# Single edits to a minibinder against a cysteine proteinase inhibitor

The target was a cysteine proteinase inhibitor from Mesangiospermae, or possibly one domain of it.

Target sequence: MASGGWQPIVAAENDKEVEDIGKFAVEEHNKEANAGLSFVRVVGGRTQVVAGVNYDLTISARDTAGVTGTYEARVWVKAWENFKKLTSFKRLY

Starting binder sequence: PDLRRVRYLRRMLREVRRLIREQKEALRKLRQRIRQLQAMGGGPGAAQRRRTVRKFQYYYRRIYRLWRGYIRDYRRFRRQLRRALNA

Predicted starting complex, target first:
């Protein structure tokens, strides 16, 4: 077990809740970094339950030049409180 | 006593204590939300509410186990600190 209680997300690309979290991550990143990424889809991810649910998502997004890139986003979610927070966003390739 | 080890153990105790508090607060809010959903009863959206309750109950069990684990960690670090101070 590489990451203290991380679990893969089954069929992440077909999960509306996961999609909404991915969109949130791109929107928050754009605001924080003054970027213009357009969300394409969630490629995959994993979750960790710790006083909430940490999502570690692999996201496809298009930059302002129209180039599709792959990004990793971490989002801290407490759905029972309608709470989400972007905690990390980086380009993978 | 080994002052670097004592400082390390005191830091670990503070961090685990914070984690215990965070899990406890999450459990409280999660149970409150579950109760709210259950009190709405039947009618439109009842099936979706029941699915949400089952999902939240699953999260409750996971966080509860983690909370108990941090309490055990806290007790272990406290014993280690006592030994380090008596060395």
């Amino acid at each position: 077990m590489a990451s203290g209680g991380w679990q893969p997300i089954v069929a992440a690309e077909n999960d509306k809740e996961v999609e909404d979290i991915g969109k949130f991550a791109v929107e928050e990143h754009n605001k924080e970094a003054n970027a213009g990424l357009s969300f394409v889809r969630v490629v995959g991810g994993r979750t960790q339950v710790v006083a909430g649910v940490n999502y570690d998502l692999t996201i496809s997004a298009r930059d302002t030049a129209g180039v599709t890139g792959t990004y990793e986003a971490r989002v801290w979610v407490k759905a029972w409180e309608n709470f989400k927070k972007l905690t990390s966003f980086k380009r993978l390739y | 006593p080994d002052l670097r080890r004592v400082r390390y153990l005191r830091r670990m105790l503070r961090e685990v204590r914070r984690l215990i508090r965070e899990q406890k607060e999450a459990l409280r809010k999660l149970r409150q939300r579950i109760r709210q959903l259950q009190a709405m009863g039947g009618g439109p959206g009842a099936a979706q509410r029941r699915r949400t309750v089952r999902k939240f109950q699953y999260y409750y069990r996971r966080i509860y186990r983690l909370w108990r684990g941090y309490i055990r960690d806290y007790r272990r670090f406290r014993r280690q600190l006592r030994r380090a101070l008596n060395a």

All structures and binding effects were predicted by computation, and none was measured.

## 1. F56→W

In helix 2 of the starting binder, the first reference, F56 packed against target A79 and W80. The edit F56→W was predicted to improve binding, and the mutant became the reference.

W56 kept the same partners, probably covering them with a broader aromatic face. Binder R33 gained a hydrogen bond to the target W80 backbone, and binder L66 and D73 reached target A2 and M1, respectively. Binder I63 lost contact with W80.

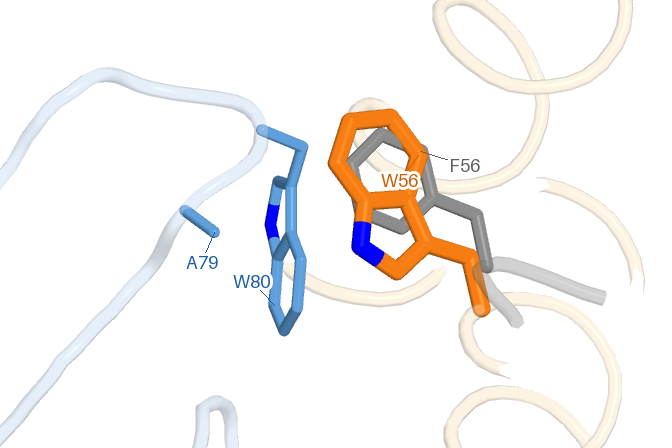
F56→W beside target A79 and W80, with the old side chain gray, the new one orange and target residues blue. Throughout, dashed lines are the polar contacts of just the one model drawn; only those that persist from model to model count as bonds in the text.

## 2. F77→L

Binder F77, in helix 2, only grazed target M1. For F77→L, the prediction was weaker binding than the reference, which was retained.

L77 made no steady target contact, and binder D73 lost its packing against M1. The aromatic ring may have helped position the target's N-terminus.

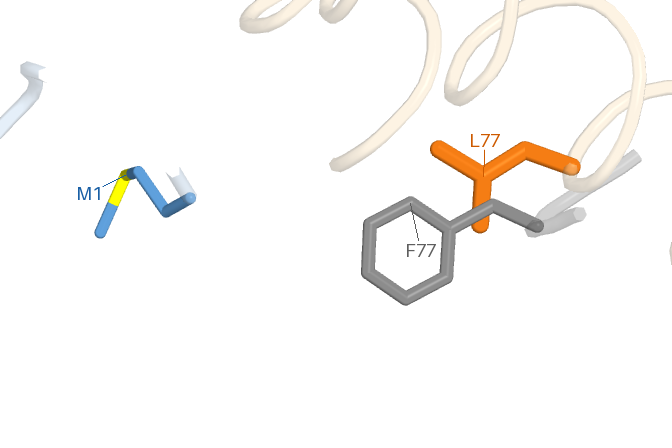
F77→L near target M1.

## 3. F77→M

The same lightly contacting binder residue was next replaced with methionine. In this binder, F77→M reduced predicted binding and was not kept.

Like leucine, methionine made no lasting target contact, and binder D73 again parted from target M1. Hydrophobicity alone was apparently no substitute for the ring.

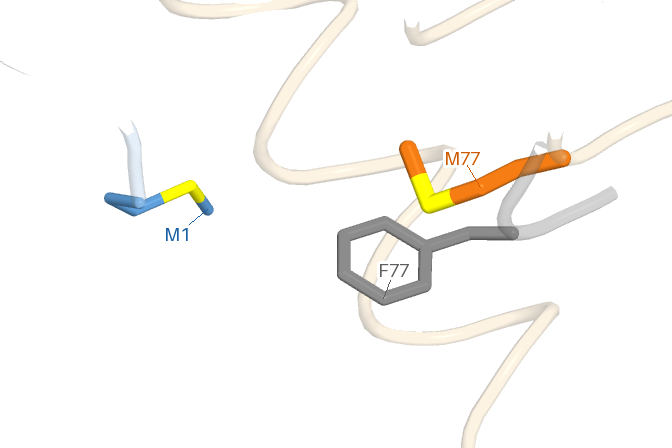
F77→M near target M1.

## 4. E15→I

Binder E15, in helix 1, had no persistent contact with the target. Binding would probably be compromised by E15→I, so the reference stood.

The mutant could not be placed reliably on the target, and contacts did not explain the loss. A β-branched residue might have suited the helix less well than glutamate.

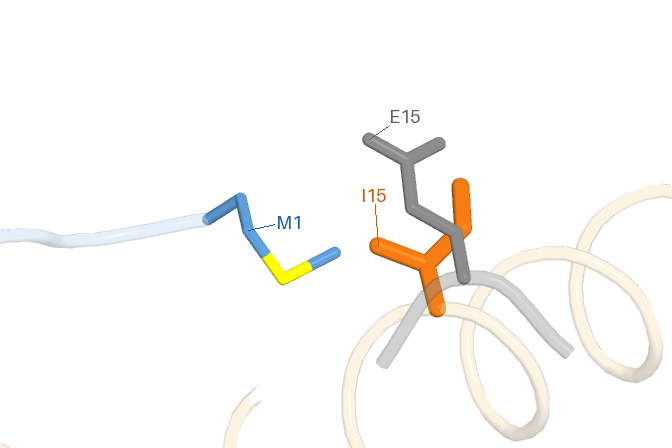
E15→I, shown with target M1.

## 5. L30→Y

Binder L30, in helix 1, packed against target W80. The computed outcome of L30→Y was much weaker binding, and the edit was discarded.

No trustworthy binding arrangement emerged. Binder R33, W56 and Y59 also surrounded W80, so there may have been too little room for a rigid ring with a polar tip.

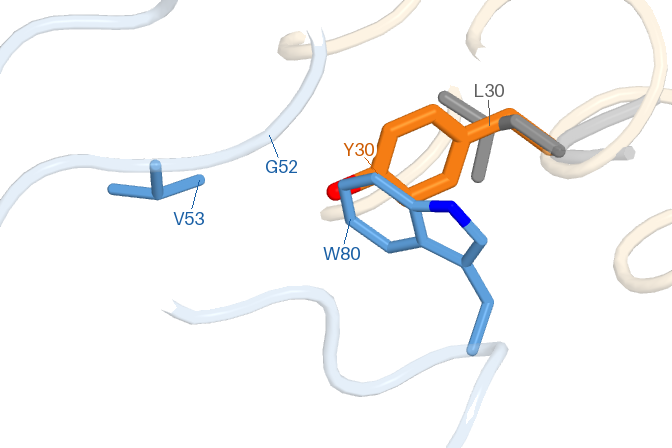
L30→Y laid onto the reference pose, with target G52, V53 and W80.

## 6. D73→E

Binder D73, in helix 2, packed against target M1 and hydrogen-bonded to the backbone of target A2. The edit D73→E lowered predicted binding and was not adopted.

The mutant's position on the target was uncertain. Glutamate preserved the charge, but its extra methylene may have carried the carboxylate beyond a suitable hydrogen-bonding position.

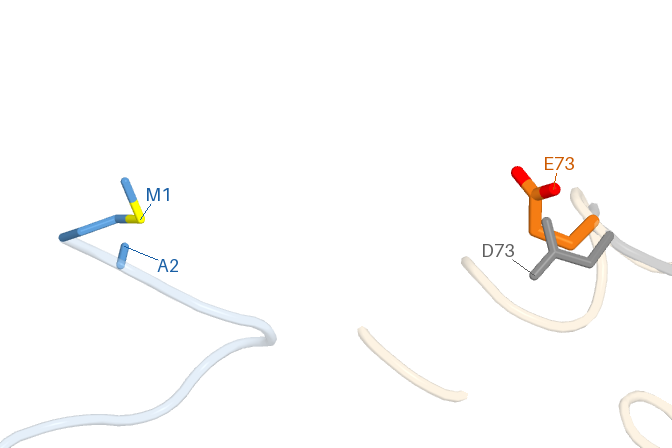
D73→E near target M1 and A2.

## 7. D73→L

The next mutant placed a nonpolar side chain of similar size at binder D73, the partner of target M1 and A2. With D73→L, binding would probably be severely compromised, and aspartate was retained.

Again, no dependable pose was found. Leucine cannot hydrogen-bond through its side chain, and the two substitutions together suggested that this reference favored a short polar group here.

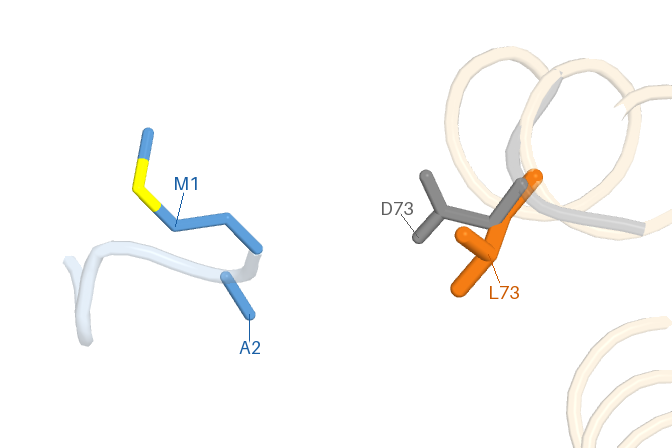
D73→L near target M1 and A2.

## 8. Q23→Y

Binder Q23, in helix 1, packed against target loop residues V50 and A51 and hydrogen-bonded to the A51 backbone. Predicted binding for Q23→Y was improved relative to the reference, which this mutant replaced.

Y23 preserved these interactions, and its ring plausibly offered the nonpolar loop a better packing surface. Binder E22 gained contact with A51, I63 returned to target W80, and L66 shifted from target V50 to V49. Binder D73 lost its contacts with target M1 and A2, so these were evidently dispensable in the new background.

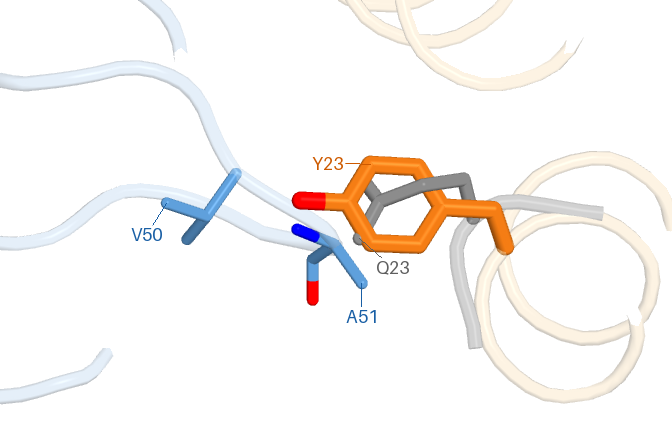
Q23→Y beside target V50 and A51.

## 9. Y23→H

The newly introduced binder Y23 lay against target V50 and A51, with a hydrogen bond to the A51 backbone. Y23→H reduced the expected binding, and tyrosine stayed.

H23 kept the same interactions, and binder L66 even regained V50. Since both glutamine and histidine fell short of tyrosine, the advantage probably lay in its larger, less polar surface.

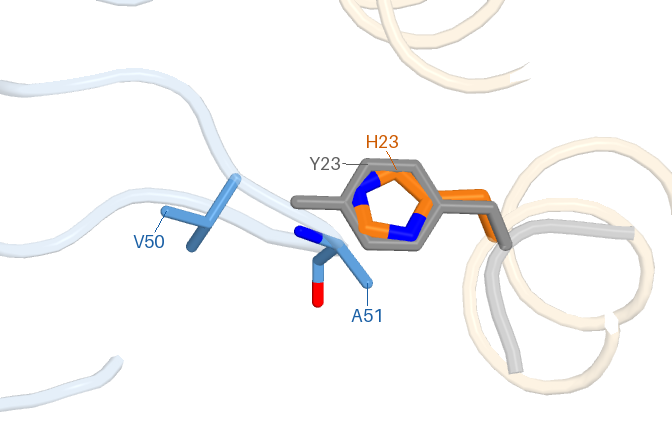
Y23→H beside target V50 and A51.

## 10. E22→Q

Binder E22, in helix 1, packed against target A51. Binding would probably be about the same with E22→Q, and the reference was left unchanged.

Q22 made the same contact. The two side chains are similar in shape, which suggested that the negative charge contributed little.

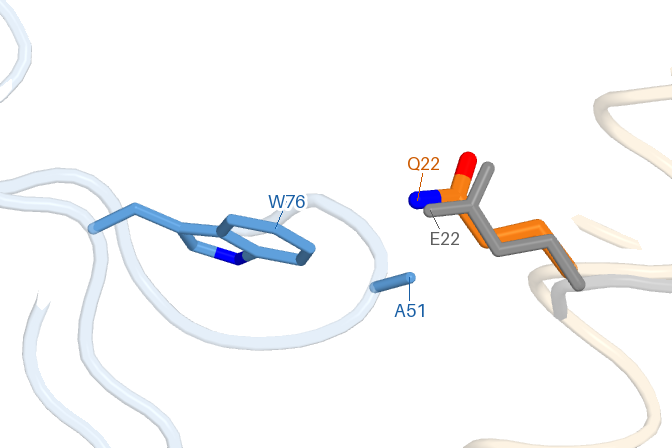
E22→Q, shown with target A51 and W76.

## 11. Y70→E

Binder Y70, in helix 2, packed against target A2 and hydrogen-bonded to its backbone. The prediction for Y70→E was weakened binding, and the edit was dropped.

E70 only brushed target M1. Binder L66 gained target V50, but E22 lost target A51 and Y23 lost its hydrogen bond to that residue. Removing the tyrosine may thus have shifted the binder on the loop as well as releasing A2.

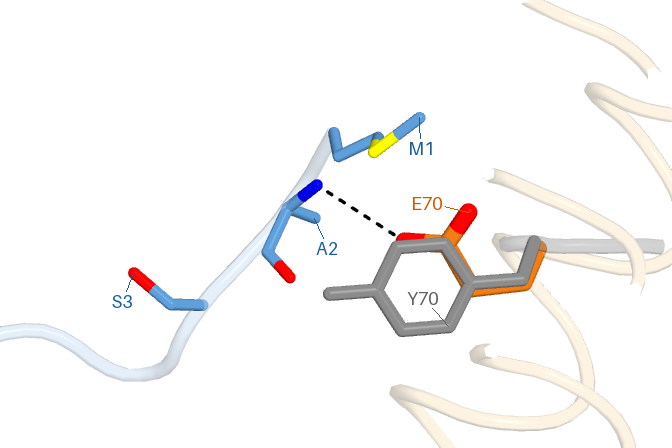
Y70→E near target M1, A2 and S3.

## 12. I63→M

Binder I63, in helix 2, packed against target W80. In this binder, I63→M boosted predicted binding, giving a new reference.

M63 touched both W80 and target A51. Its longer, unbranched and flexible side chain probably fitted the space between these two loop residues better than isoleucine did.

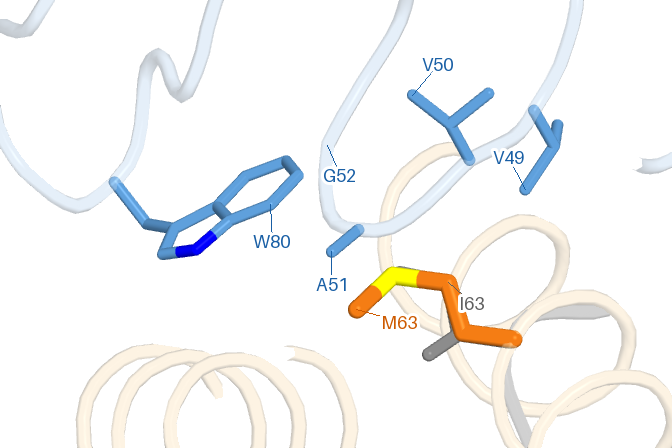
I63→M among target V49, V50, A51, G52 and W80.

## 13. E25→R

Binder E25, in helix 1, made no sustained target contact. The charge reversal E25→R would probably leave binding essentially untouched, and it was not carried forward.

R25 also stayed clear of the target, consistent with a position indifferent to the sign of its charge. Elsewhere, binder M63 gained target V49 and binder L19 lost target M1.

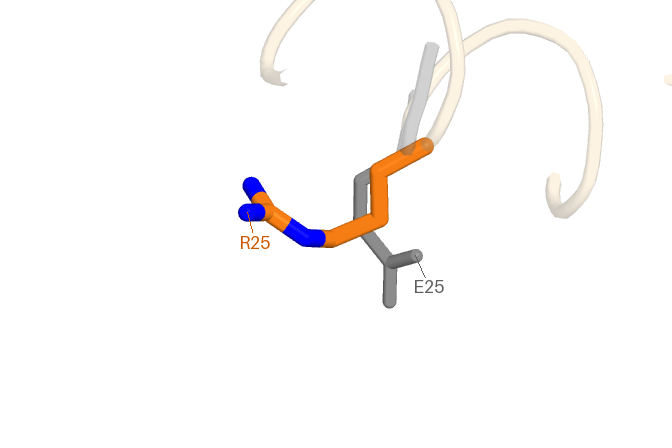
E25→R, with no target residue close enough to be drawn.

## 14. K29→W

Binder K29, in helix 1, packed against target E81 and formed a salt bridge with it. Computed binding for K29→W was far weaker than for the reference, which was kept.

The mutant had no reliable placement on the target. Tryptophan removed the charge that complemented E81, and its bulk may also have crowded that loop.

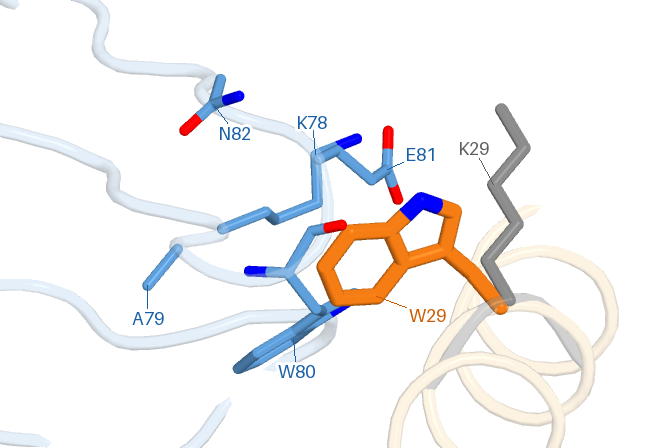
K29→W laid onto the reference pose, with target K78, A79, W80, E81 and N82.

## 15. L19→K

Binder L19, in helix 1, packed against target M1. The edit L19→K enhanced predicted binding, and the mutant became the reference.

K19 made no steady target contact, and binder L66 lost a contact with target S3, so added contacts could not account for the gain. Lysine may simply have suited a largely exposed position better than leucine.

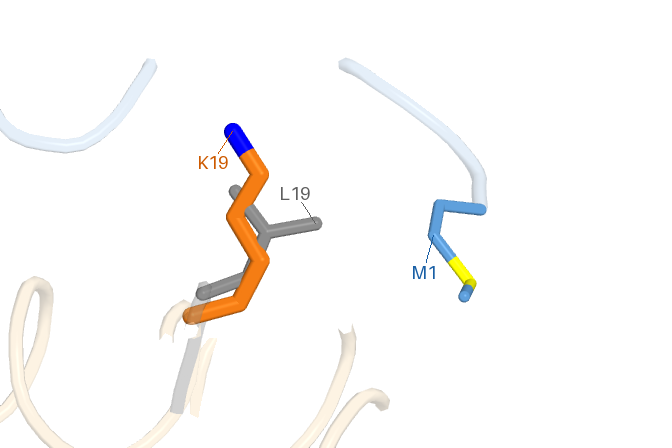
L19→K near target M1.

## 16. M63→F

In the current reference, binder M63 packed against target A51. Binding would probably be greatly compromised by M63→F, and methionine was retained.

F63 touched target V49, A51, G52 and W80, while binder E22 lost A51. Despite its wider contacts, the rigid ring probably fitted poorly where flexible methionine, and less well isoleucine, had been accommodated.

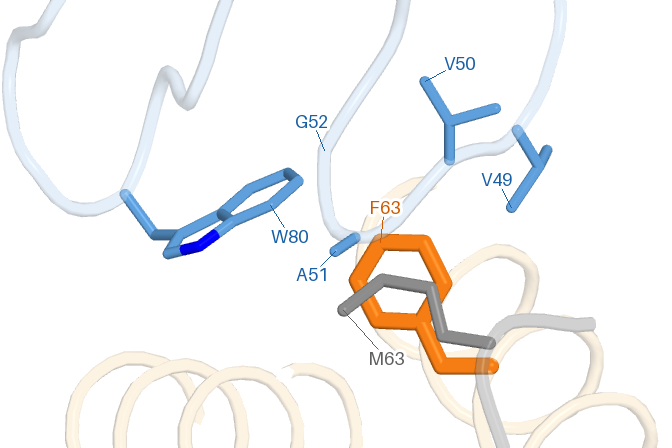
M63→F among target V49, V50, A51, G52 and W80.

## Final design and target preferences

The best design was mutant 15, carrying L19→K/Q23→Y/F56→W/I63→M. It was predicted to bind far better than the starting binder, with a confidently modelled interface.

Final binder sequence: PDLRRVRYLRRMLREVRRKIREYKEALRKLRQRIRQLQAMGGGPGAAQRRRTVRKWQYYYRRMYRLWRGYIRDYRRFRRQLRRALNA

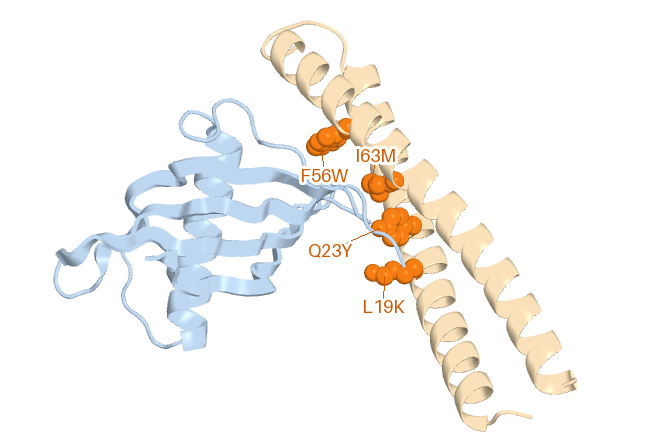
The final complex, with the target pale blue, the binder pale orange and side chains that differ from the start as orange spheres.

The predictions favored nonpolar coverage of target V49–V53 and A79–W80. Around target V50 and A51, the preferred residues were tyrosine at binder position 23, with its hydrogen bond to the A51 backbone, and flexible methionine at 63. Around target W80, they were tryptophan at binder 56 and leucine at 30. Binder A26, R33, Y59, R62 and L66 completed this surface but were not varied.

Binder K29 and K55 formed salt bridges with target E81 and E17, respectively, arguing for positive charges there, although only K29 was tested. Charge mattered little at binder 22 and 25, and lysine was preferred to leucine at 19.

The predictions argued against bulky rings at binder 29, 30 and 63, and against histidine at 23. The substitutions tried at binder E15, Y70, D73 and F77 were also unfavorable, even though these residues lay outside the final interface. Overall, the modelled binding appeared to depend more on how well side chains fitted the two target loops than on how many residues they touched.